Nanobody mutations against an AlpA family transcriptional regulator

The starting design is a nanobody (VHH) of 124 residues, modelled against a transcriptional regulator of the AlpA family. All structures and mutation effects described here come from computation, not measurement.

Starting design: QVQLVESGGGLVQTGDSLRLSCAASGRTVSTYILGWFRQAPGKERELVAAINSDGSRTYYADFAKGRFTISRDNAKNMLYLRMSSLKPEDTAVYYCAAIPLGAGGGFSYDNAYWGQGTQVTVSS

Target, possibly one domain of the full protein: MGEEEVPGPLVGAAEIQDMLGVSRSRFRQIILLPRFPKPFQKLIGGSVWLRSDVEAYIRDYRRPKPPADEDEQG

This is the structural model for those sequences.
């Protein structure tokens, strides 16, 4: 197992931007949407969310990625 | 600086209940996210439950949902984990953690304060 430790179930702005594939500017717009999950904890410099809530948001409300070649390397 | 001391662990039987306590001391711990983690021999430490600073939001790992309850008493600087319907797979060292808010310019478990742990052993 050569993979780095994944951050725990709490994620911040940088991690969510990577998960959504968006810029900081677009992230700030998305977190104001009513369908985006409420933070687990608000912080002065930003907020912390549950990873599972953000994953559910992505599953339910974000468009699937465009189709790619179906040959997936394992 | 924050210091955390866990207590309440022990040897119990399958189906029993235990309540773990964590006494926090130091700077205003009421502004911290608090959590319980556990680590069984040969396994990575895993989050069991977390509670936000005012207690209005909680998180439970799937294995804890419906069996464990996290709570905090900010007046006494205490964190609790009530564990019921215990199973042998719950055997682990349980750690209390305090995660600072905004102190390092972001969120990271690497900046958390940890207790020394309390052993919970559940026999068949």
């Amino acid at each position: 197992m050569g993979e780095e430790e994944v951050p725990g179930p709490l994620v911040g702005a940088a991690e969510i931007q990577d998960m959504l594939g968006v810029s900081r500017s677009r992230f700030r717009q998305i977190i104001l949407l009513p369908r985006f999950p409420k933070p687990f904890q608000k912080l002065i410099g930003g907020s912390v969310w549950l990873r599972s809530d953000v994953e559910a948001y992505i599953r339910d409300y974000r468009r699937p990625k465009p189709p790619a070649d179906e040959d997936e390397q394992g | 600086q924050v210091q955390l001391v866990e207590s309440g662990g022990g040897l119990v039987q399958t189906g029993d209940s235990l309540r773990l306590s964590c006494a926090a001391s130091g700077r205003t711990v009421s502004t911290y996210i608090l959590g319980w983690f556990r680590q069984a021999p040969g396994k990575e430490r895993e989050l069991v439950a977390a509670i936000n600073s005012d207690g209005s939001r909680t998180y439970y790992a799937d294995f804890a949902k419906g069996r464990f309850t996290i709570s905090r008493d900010n007046a006494k600087n205490m964190l609790y984990l009530r564990m019921s319907s215990l199973k042998p797979e719950d055997t682990a060292v349980y750690y209390c953690a305090a995660i600072p808010l905004g102190a390092g310019g972001g969120f990271s478990y690497d900046n958390a304060y940890w207790g020394q742990g309390t052993q919970v052993t559940v026999s068949s």

Residues are numbered sequentially along each chain, not by an antibody scheme, and mutations are always in the binder.

The nanobody sits on the target's strands and neighbouring loops. In CDR1, I33 rests against target L10, F40 and Q41. CDR2 supplies the polar contacts: N52 and R57 hydrogen-bond to the backbone of target F40 and P39 respectively, S53 bonds to target Q41, and R57 also forms a salt bridge with target D53. Binder Y59 lies against target P9 and L50, and framework L47 meets the same proline. In CDR3, L101 contacts target Q41 and L43, while F107 covers target L10 and V48. This design is the first incumbent, meaning the best so far, on which each trial is built and against which it is judged.

1. R57E ranks about level with the incumbent, which stays. The CDR2 arginine's bond to the target P39 backbone and its salt bridge with target D53 disappear, but glutamate pairs with target K38 and still lies against F40. With both charges available nearby on the target, one salt bridge seems able to replace the other.

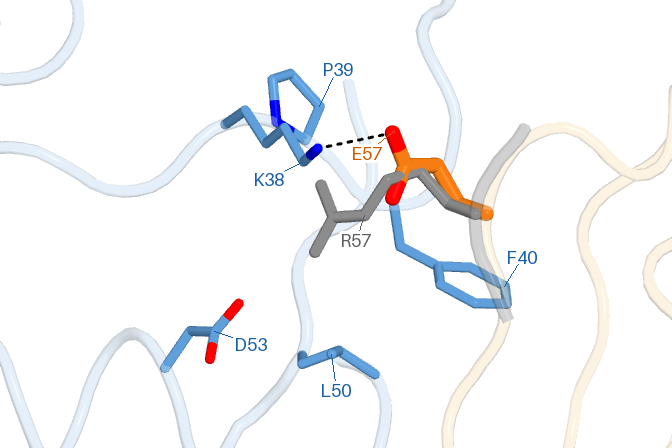
R57E beside target K38, P39, F40 and D53, with the old side chain gray, the new one orange and target residues blue. Dashes in these pictures mark polar contacts in a single prediction; the discussion ignores those that don't recur across predictions.

2. G105R brings no clear predicted change and is not kept. The CDR3 glycine has no stable contact with the target, and arginine only grazes target V48. Elsewhere, binder F107 picks up target P9 while binder L101 loses target Q41. In this pose the long side chain apparently finds little to hold.

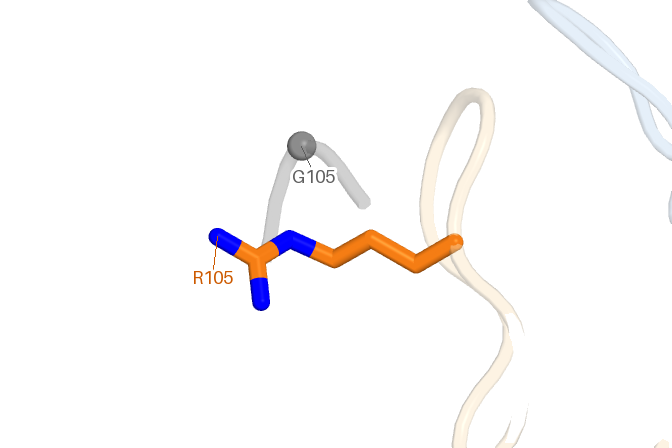
G105R, with the old binder laid onto the new pose and no target residue close enough to draw.

3. L101M leaves the ranking much the same, so the incumbent stands. Leucine in CDR3 rests on target Q41 and L43. Methionine is similarly hydrophobic and more flexible, but the variant cannot be placed reliably, so its contacts offer no explanation.

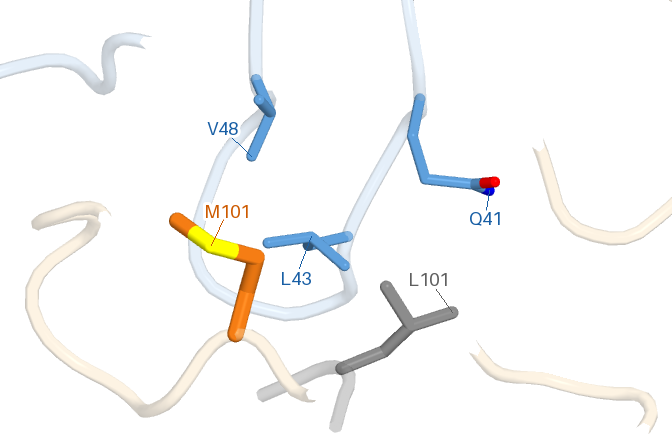
L101M laid onto the earlier design's pose, near target Q41, L43 and V48.

4. P100G/L101M/G106S is predicted to improve binding and becomes the incumbent. With these CDR3 mutations the pose shifts. Binder G100 brushes target L43, where proline had no lasting contact, and binder M101 lies along target L43, G45, G46 and S47. Binder S106 adds a hydrogen bond to target E15. Unchanged residues gain too: binder I33 reaches target V48, and binder F107 meets target V11 and bonds through its backbone to target E15. Removing the rigid proline may let the loop settle differently, but no single mutation can be credited, and L101M alone was neutral.

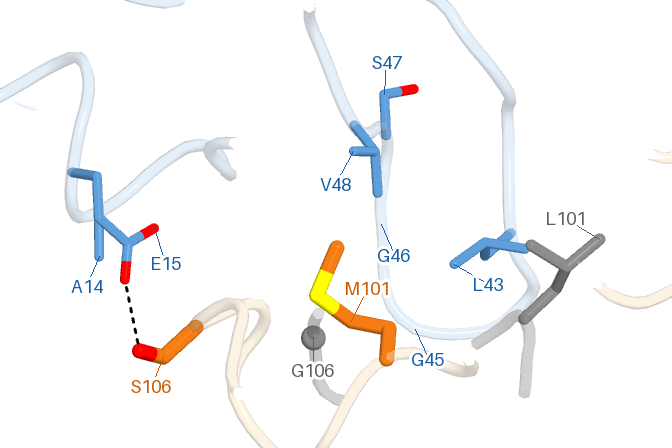
L101M and G106S near target E15, L43, G45, G46 and S47, with the old binder laid onto the new pose.

5. T31R makes no appreciable difference to the ranking and is dropped. Threonine and arginine at this CDR1 position both just skim target L43, so the added length and charge find no new partner.

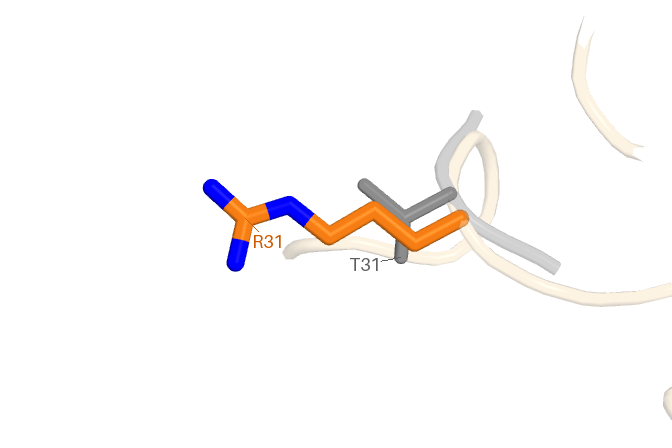
T31R, with no target residue near enough to be shown.

6. With G100S, predicted binding is essentially unchanged, and glycine stays. Either residue makes only glancing contact with target L43. This part of CDR3 appears to accept a small side chain without gaining from it.

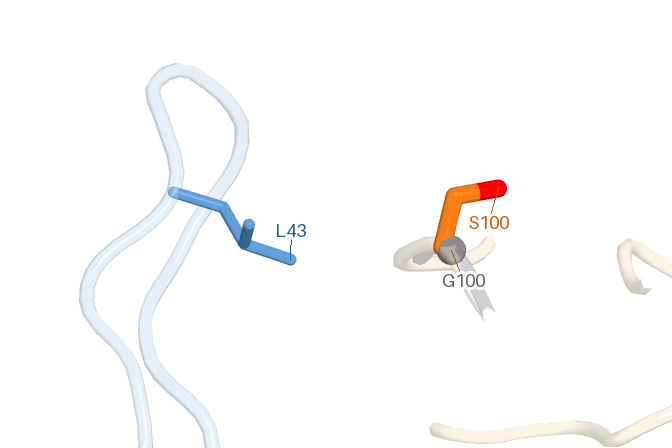
G100S next to target L43.

7. Y59L ranks lower and is rejected. The CDR2 tyrosine lies against target P9 and L50, whereas the leucine variant has no dependable pose. Aromatic rings often stack well on proline, and a shorter, branched side chain probably cannot supply the same flat surface.

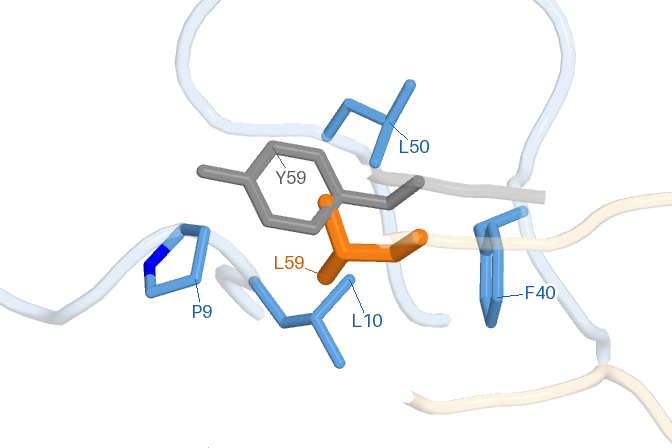
Y59L among target P9, L10, F40 and L50.

8. I33W/Y59L/Y109I gives a large predicted loss and is discarded. In the incumbent, I33 nestles among target F40, Q41, L43 and V48, binder Y59 covers target P9 and L50, and CDR3 Y109 grazes target P9. The variant's placement is uncertain. Y59L is already unfavorable alone, and tryptophan may crowd the site around position 33, but the loss cannot be divided among the mutations.

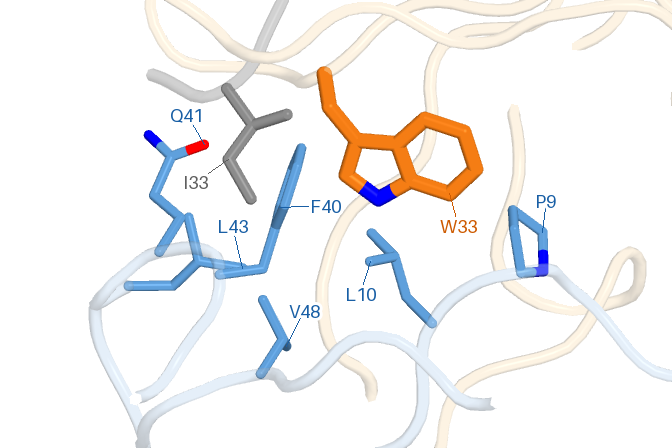
I33W with target F40, Q41, L43 and V48 among the residues drawn.

9. Y109D is predicted to impair binding, so tyrosine is retained. It only brushes target P9, and aspartate makes no stable contact. Further away, however, binder I33 loses target V48 and binder M101 loses target G45 and G46. The tyrosine may therefore help indirectly, by supporting the shape of CDR3.

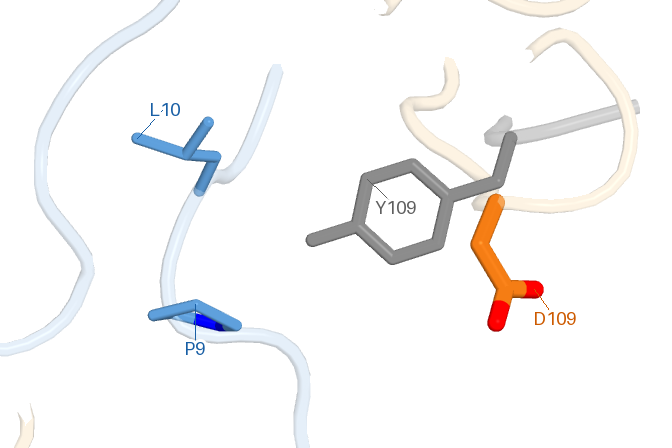
Y109D near target P9 and L10.

10. I33Y ranks far lower and is not carried forward. Isoleucine fits against target F40, Q41, L43 and V48, while the tyrosine variant yields no trustworthy pose. A likely reading is that this largely hydrophobic patch suits a compact aliphatic side chain and has too little room for a phenol ring.

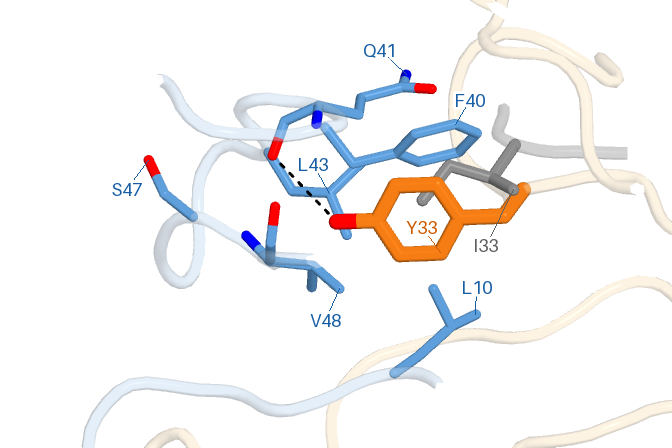
I33Y amid target L10, F40, Q41, L43, S47 and V48.

11. S106T is neutral in the prediction, and serine remains. The serine's hydrogen bond to target E15 gives way to faint contact between threonine and target A14 and E15. Since losing the bond costs nothing evident, it is probably not a main support of the interface.

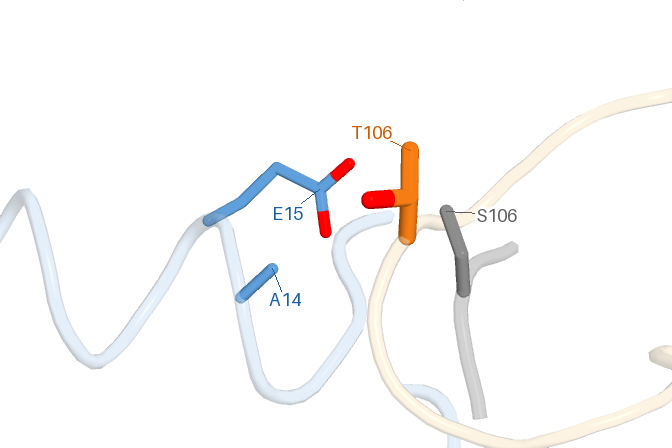
S106T beside target A14 and E15.

12. For I33T the result is a predicted loss, and the incumbent holds. Threonine is branched like isoleucine but smaller and more polar. Its contacts cannot be assigned with confidence, though it would plausibly cover target F40, L43 and V48 less well and bring a hydroxyl into nonpolar surroundings.

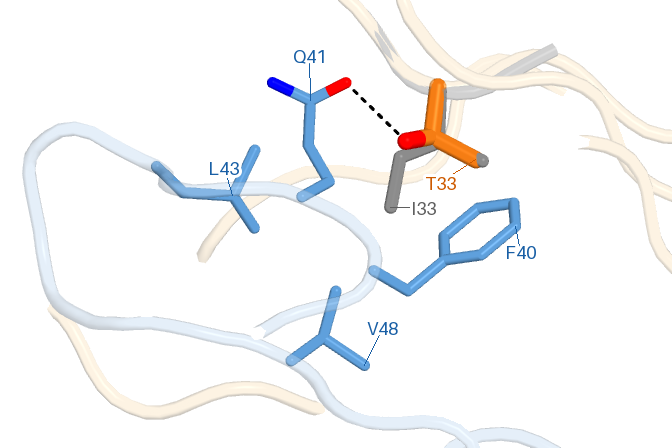
I33T facing target F40, Q41, L43 and V48.

13. I33P/S53E/S106P ranks lower and is set aside. It replaces the isoleucine on the target's hydrophobic patch, the CDR2 serine bonded to target Q41 and the CDR3 serine bonded to target E15. No reliable pose shows what the new residues do. Proline restricts the backbone and removes its amide hydrogen, which could disturb either loop, but the individual effects are unresolved.

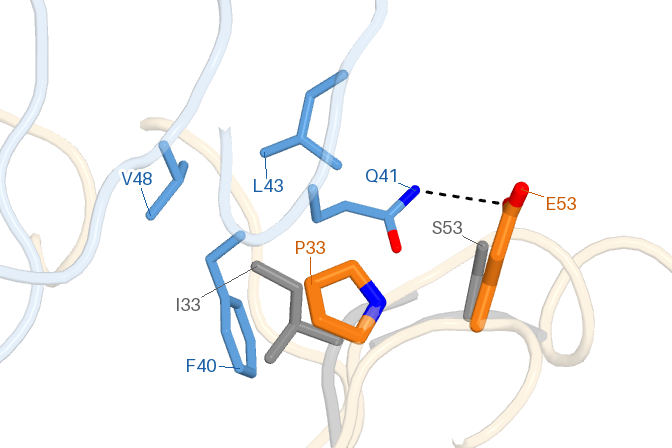
I33P and S53E near target F40, Q41, L43 and V48.

14. I33D is predicted to impair binding severely, and isoleucine again stays. The variant is not placed with any certainty. In the incumbent's pose, aspartate would sit by target F40, Q41, L43 and V48 with no positive partner among them, so the cost of stripping water from its charge is a likely cause.

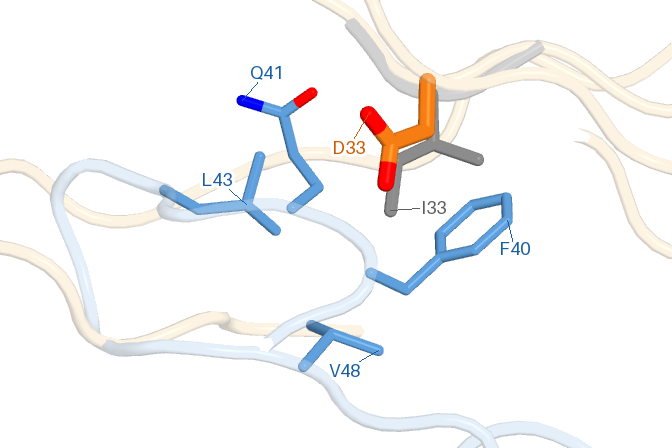
I33D laid onto the earlier design's pose, by target F40, Q41, L43 and V48.

15. G105R ranks higher and gives a new incumbent. The glycine lies in light contact with target G12, A13, A14 and G45. Arginine settles against target A13 and A14, forms backbone-to-backbone hydrogen bonds with both, and bonds to target Q17. It also lies against target R24 despite their like charges, while binder S106 loses its bond to target E15. The same mutation was neutral in trial 2, which suggests that the changes of trial 4 brought this position within reach of the helix.

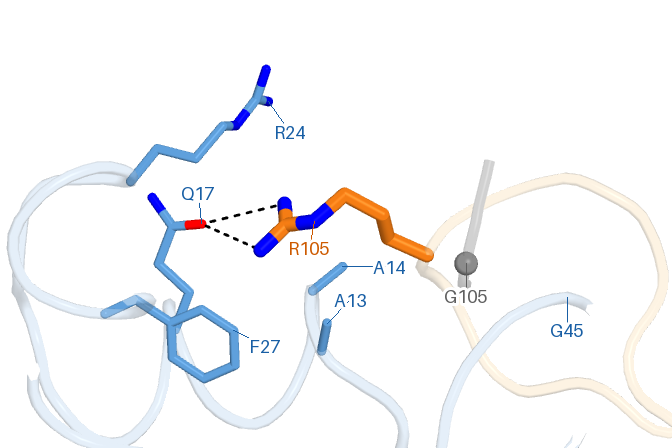
G105R among target A13, A14, Q17, R24, F27 and G45.

16. S53D/G100V/M101L produces a large predicted loss and is not adopted. Binder D53 keeps the backbone bond to target Q41 but lacks the serine's side-chain bond. Binder V100 loses the light touch on target L43, while L101 contacts that residue, as methionine did, and adds target V48. Binder T31 gains a backbone bond to target Q41, but binder R105 lets go of target A13 and binder F107 of target V11. Weaker bonding in CDR2 and a displaced CDR3 are both possible causes.

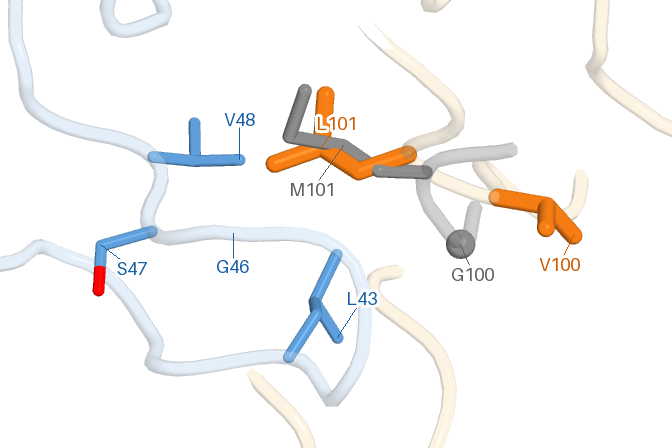
M101L and G100V alongside target L43, G46, S47 and V48.

17. I33V/N52H/G100L ranks much lower, leaving the incumbent in place. The shorter V33 keeps target F40 and Q41 but misses V48. Binder H52 rests on target Q41, without the asparagine's packing and backbone bond at target F40, and binder L100 only grazes target L43, as glycine did. Binder T31 gains a backbone bond to target Q41, yet binder R57 loses its salt bridge to target D53, and binder R105 its packing against target A14 and bond to Q17. The disruption is widespread and cannot be traced to one mutation.

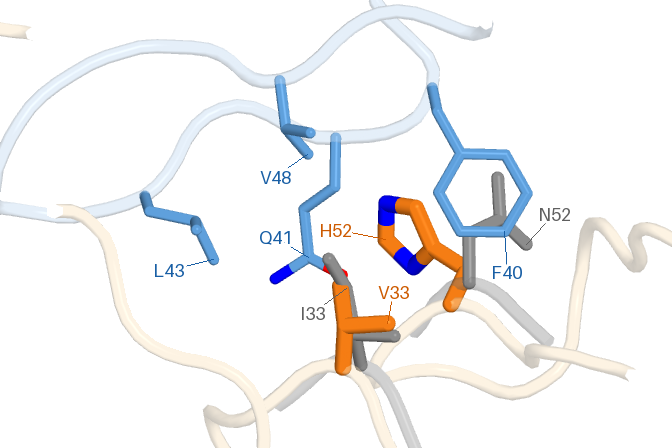
I33V and N52H opposite target F40, Q41, L43 and V48.

18. G102I yields a predicted gain and is carried forward. The CDR3 glycine only skims target G45. Isoleucine lies against target G45 and G46 and makes a backbone-to-backbone hydrogen bond with target I44, and binder I33 regains target L43. The target's glycines leave exposed backbone for a side chain to cover, and a beta-branched residue may also favor the extended shape that suits such a bond.

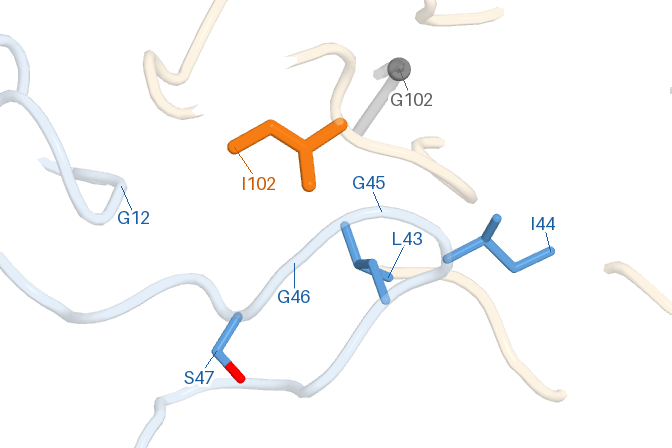
G102I against target L43, I44, G45, G46 and S47.

19. R105Q is predicted to impair binding greatly, so arginine is kept. Glutamine makes no sustained contact, forfeiting the arginine's interactions with target A13, A14, Q17 and R24. The neighbouring loop also rearranges: binder I102 loses its bond to target I44 and its contact with G45, binder M101 moves from target I44 to G45 and G46, and binder A103 meets target G45. Arginine appears to anchor this stretch of CDR3 in a way that the shorter, neutral side chain does not.

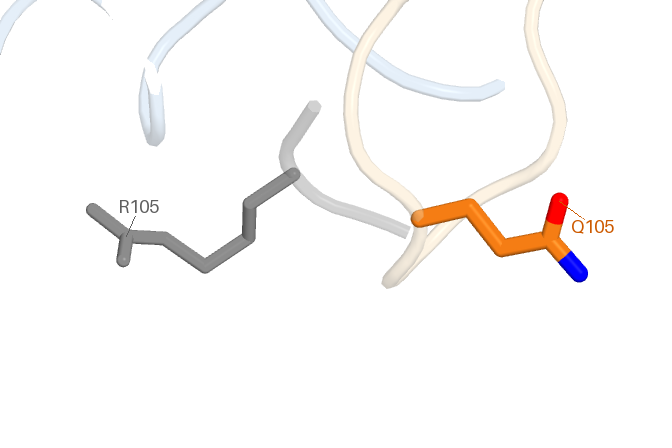
R105Q, with the old binder laid onto the new pose and no target residue within drawing range.

The best design is the one from trial 18, carrying P100G/L101M/G102I/G105R/G106S, all in CDR3. It ranks far higher than the starting design, and its interface is predicted with confidence.

Final design: QVQLVESGGGLVQTGDSLRLSCAASGRTVSTYILGWFRQAPGKERELVAAINSDGSRTYYADFAKGRFTISRDNAKNMLYLRMSSLKPEDTAVYYCAAIGMIAGRSFSYDNAYWGQGTQVTVSS

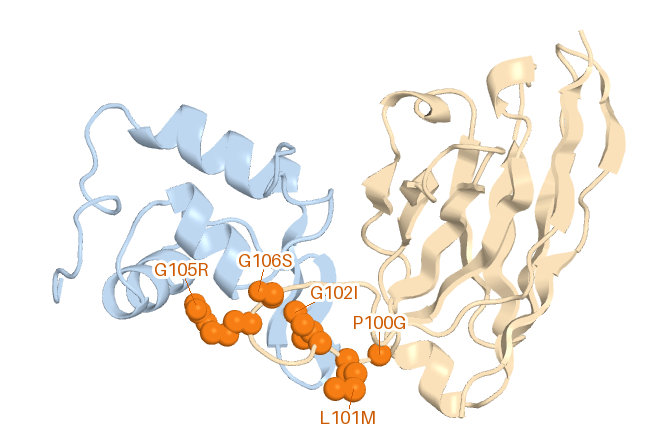
The whole final complex, with the target pale blue, the binder pale orange and side chains that differ from the start as orange spheres.

The predictions favor a binder that holds the target's strands while CDR3 reaches across to the helix bearing target A13, A14 and Q17. On the strands, they favor isoleucine at binder position 33, against target F40, Q41, L43 and V48, and tyrosine over leucine at binder position 59, against target P9 and L50. Binder N52 and S53 provide short polar side chains for the target's F40 backbone and Q41, although neither was mutated alone. Binder F107, never varied, covers target L10, V11 and V48.

In CDR3, the preferred residues are isoleucine at 102, alongside target I44 to G46, and arginine at 105, which helped only once P100G/L101M/G106S was present. Glycine and serine both suit binder position 100, while larger replacements appear only in combinations that rank far lower. Binder positions 31, 57 and 106 tolerate the single mutations tried. The predictions argue against aromatic, polar or charged residues at binder position 33, glutamine at 105, and aspartate in place of Y109, even though that tyrosine hardly meets the target.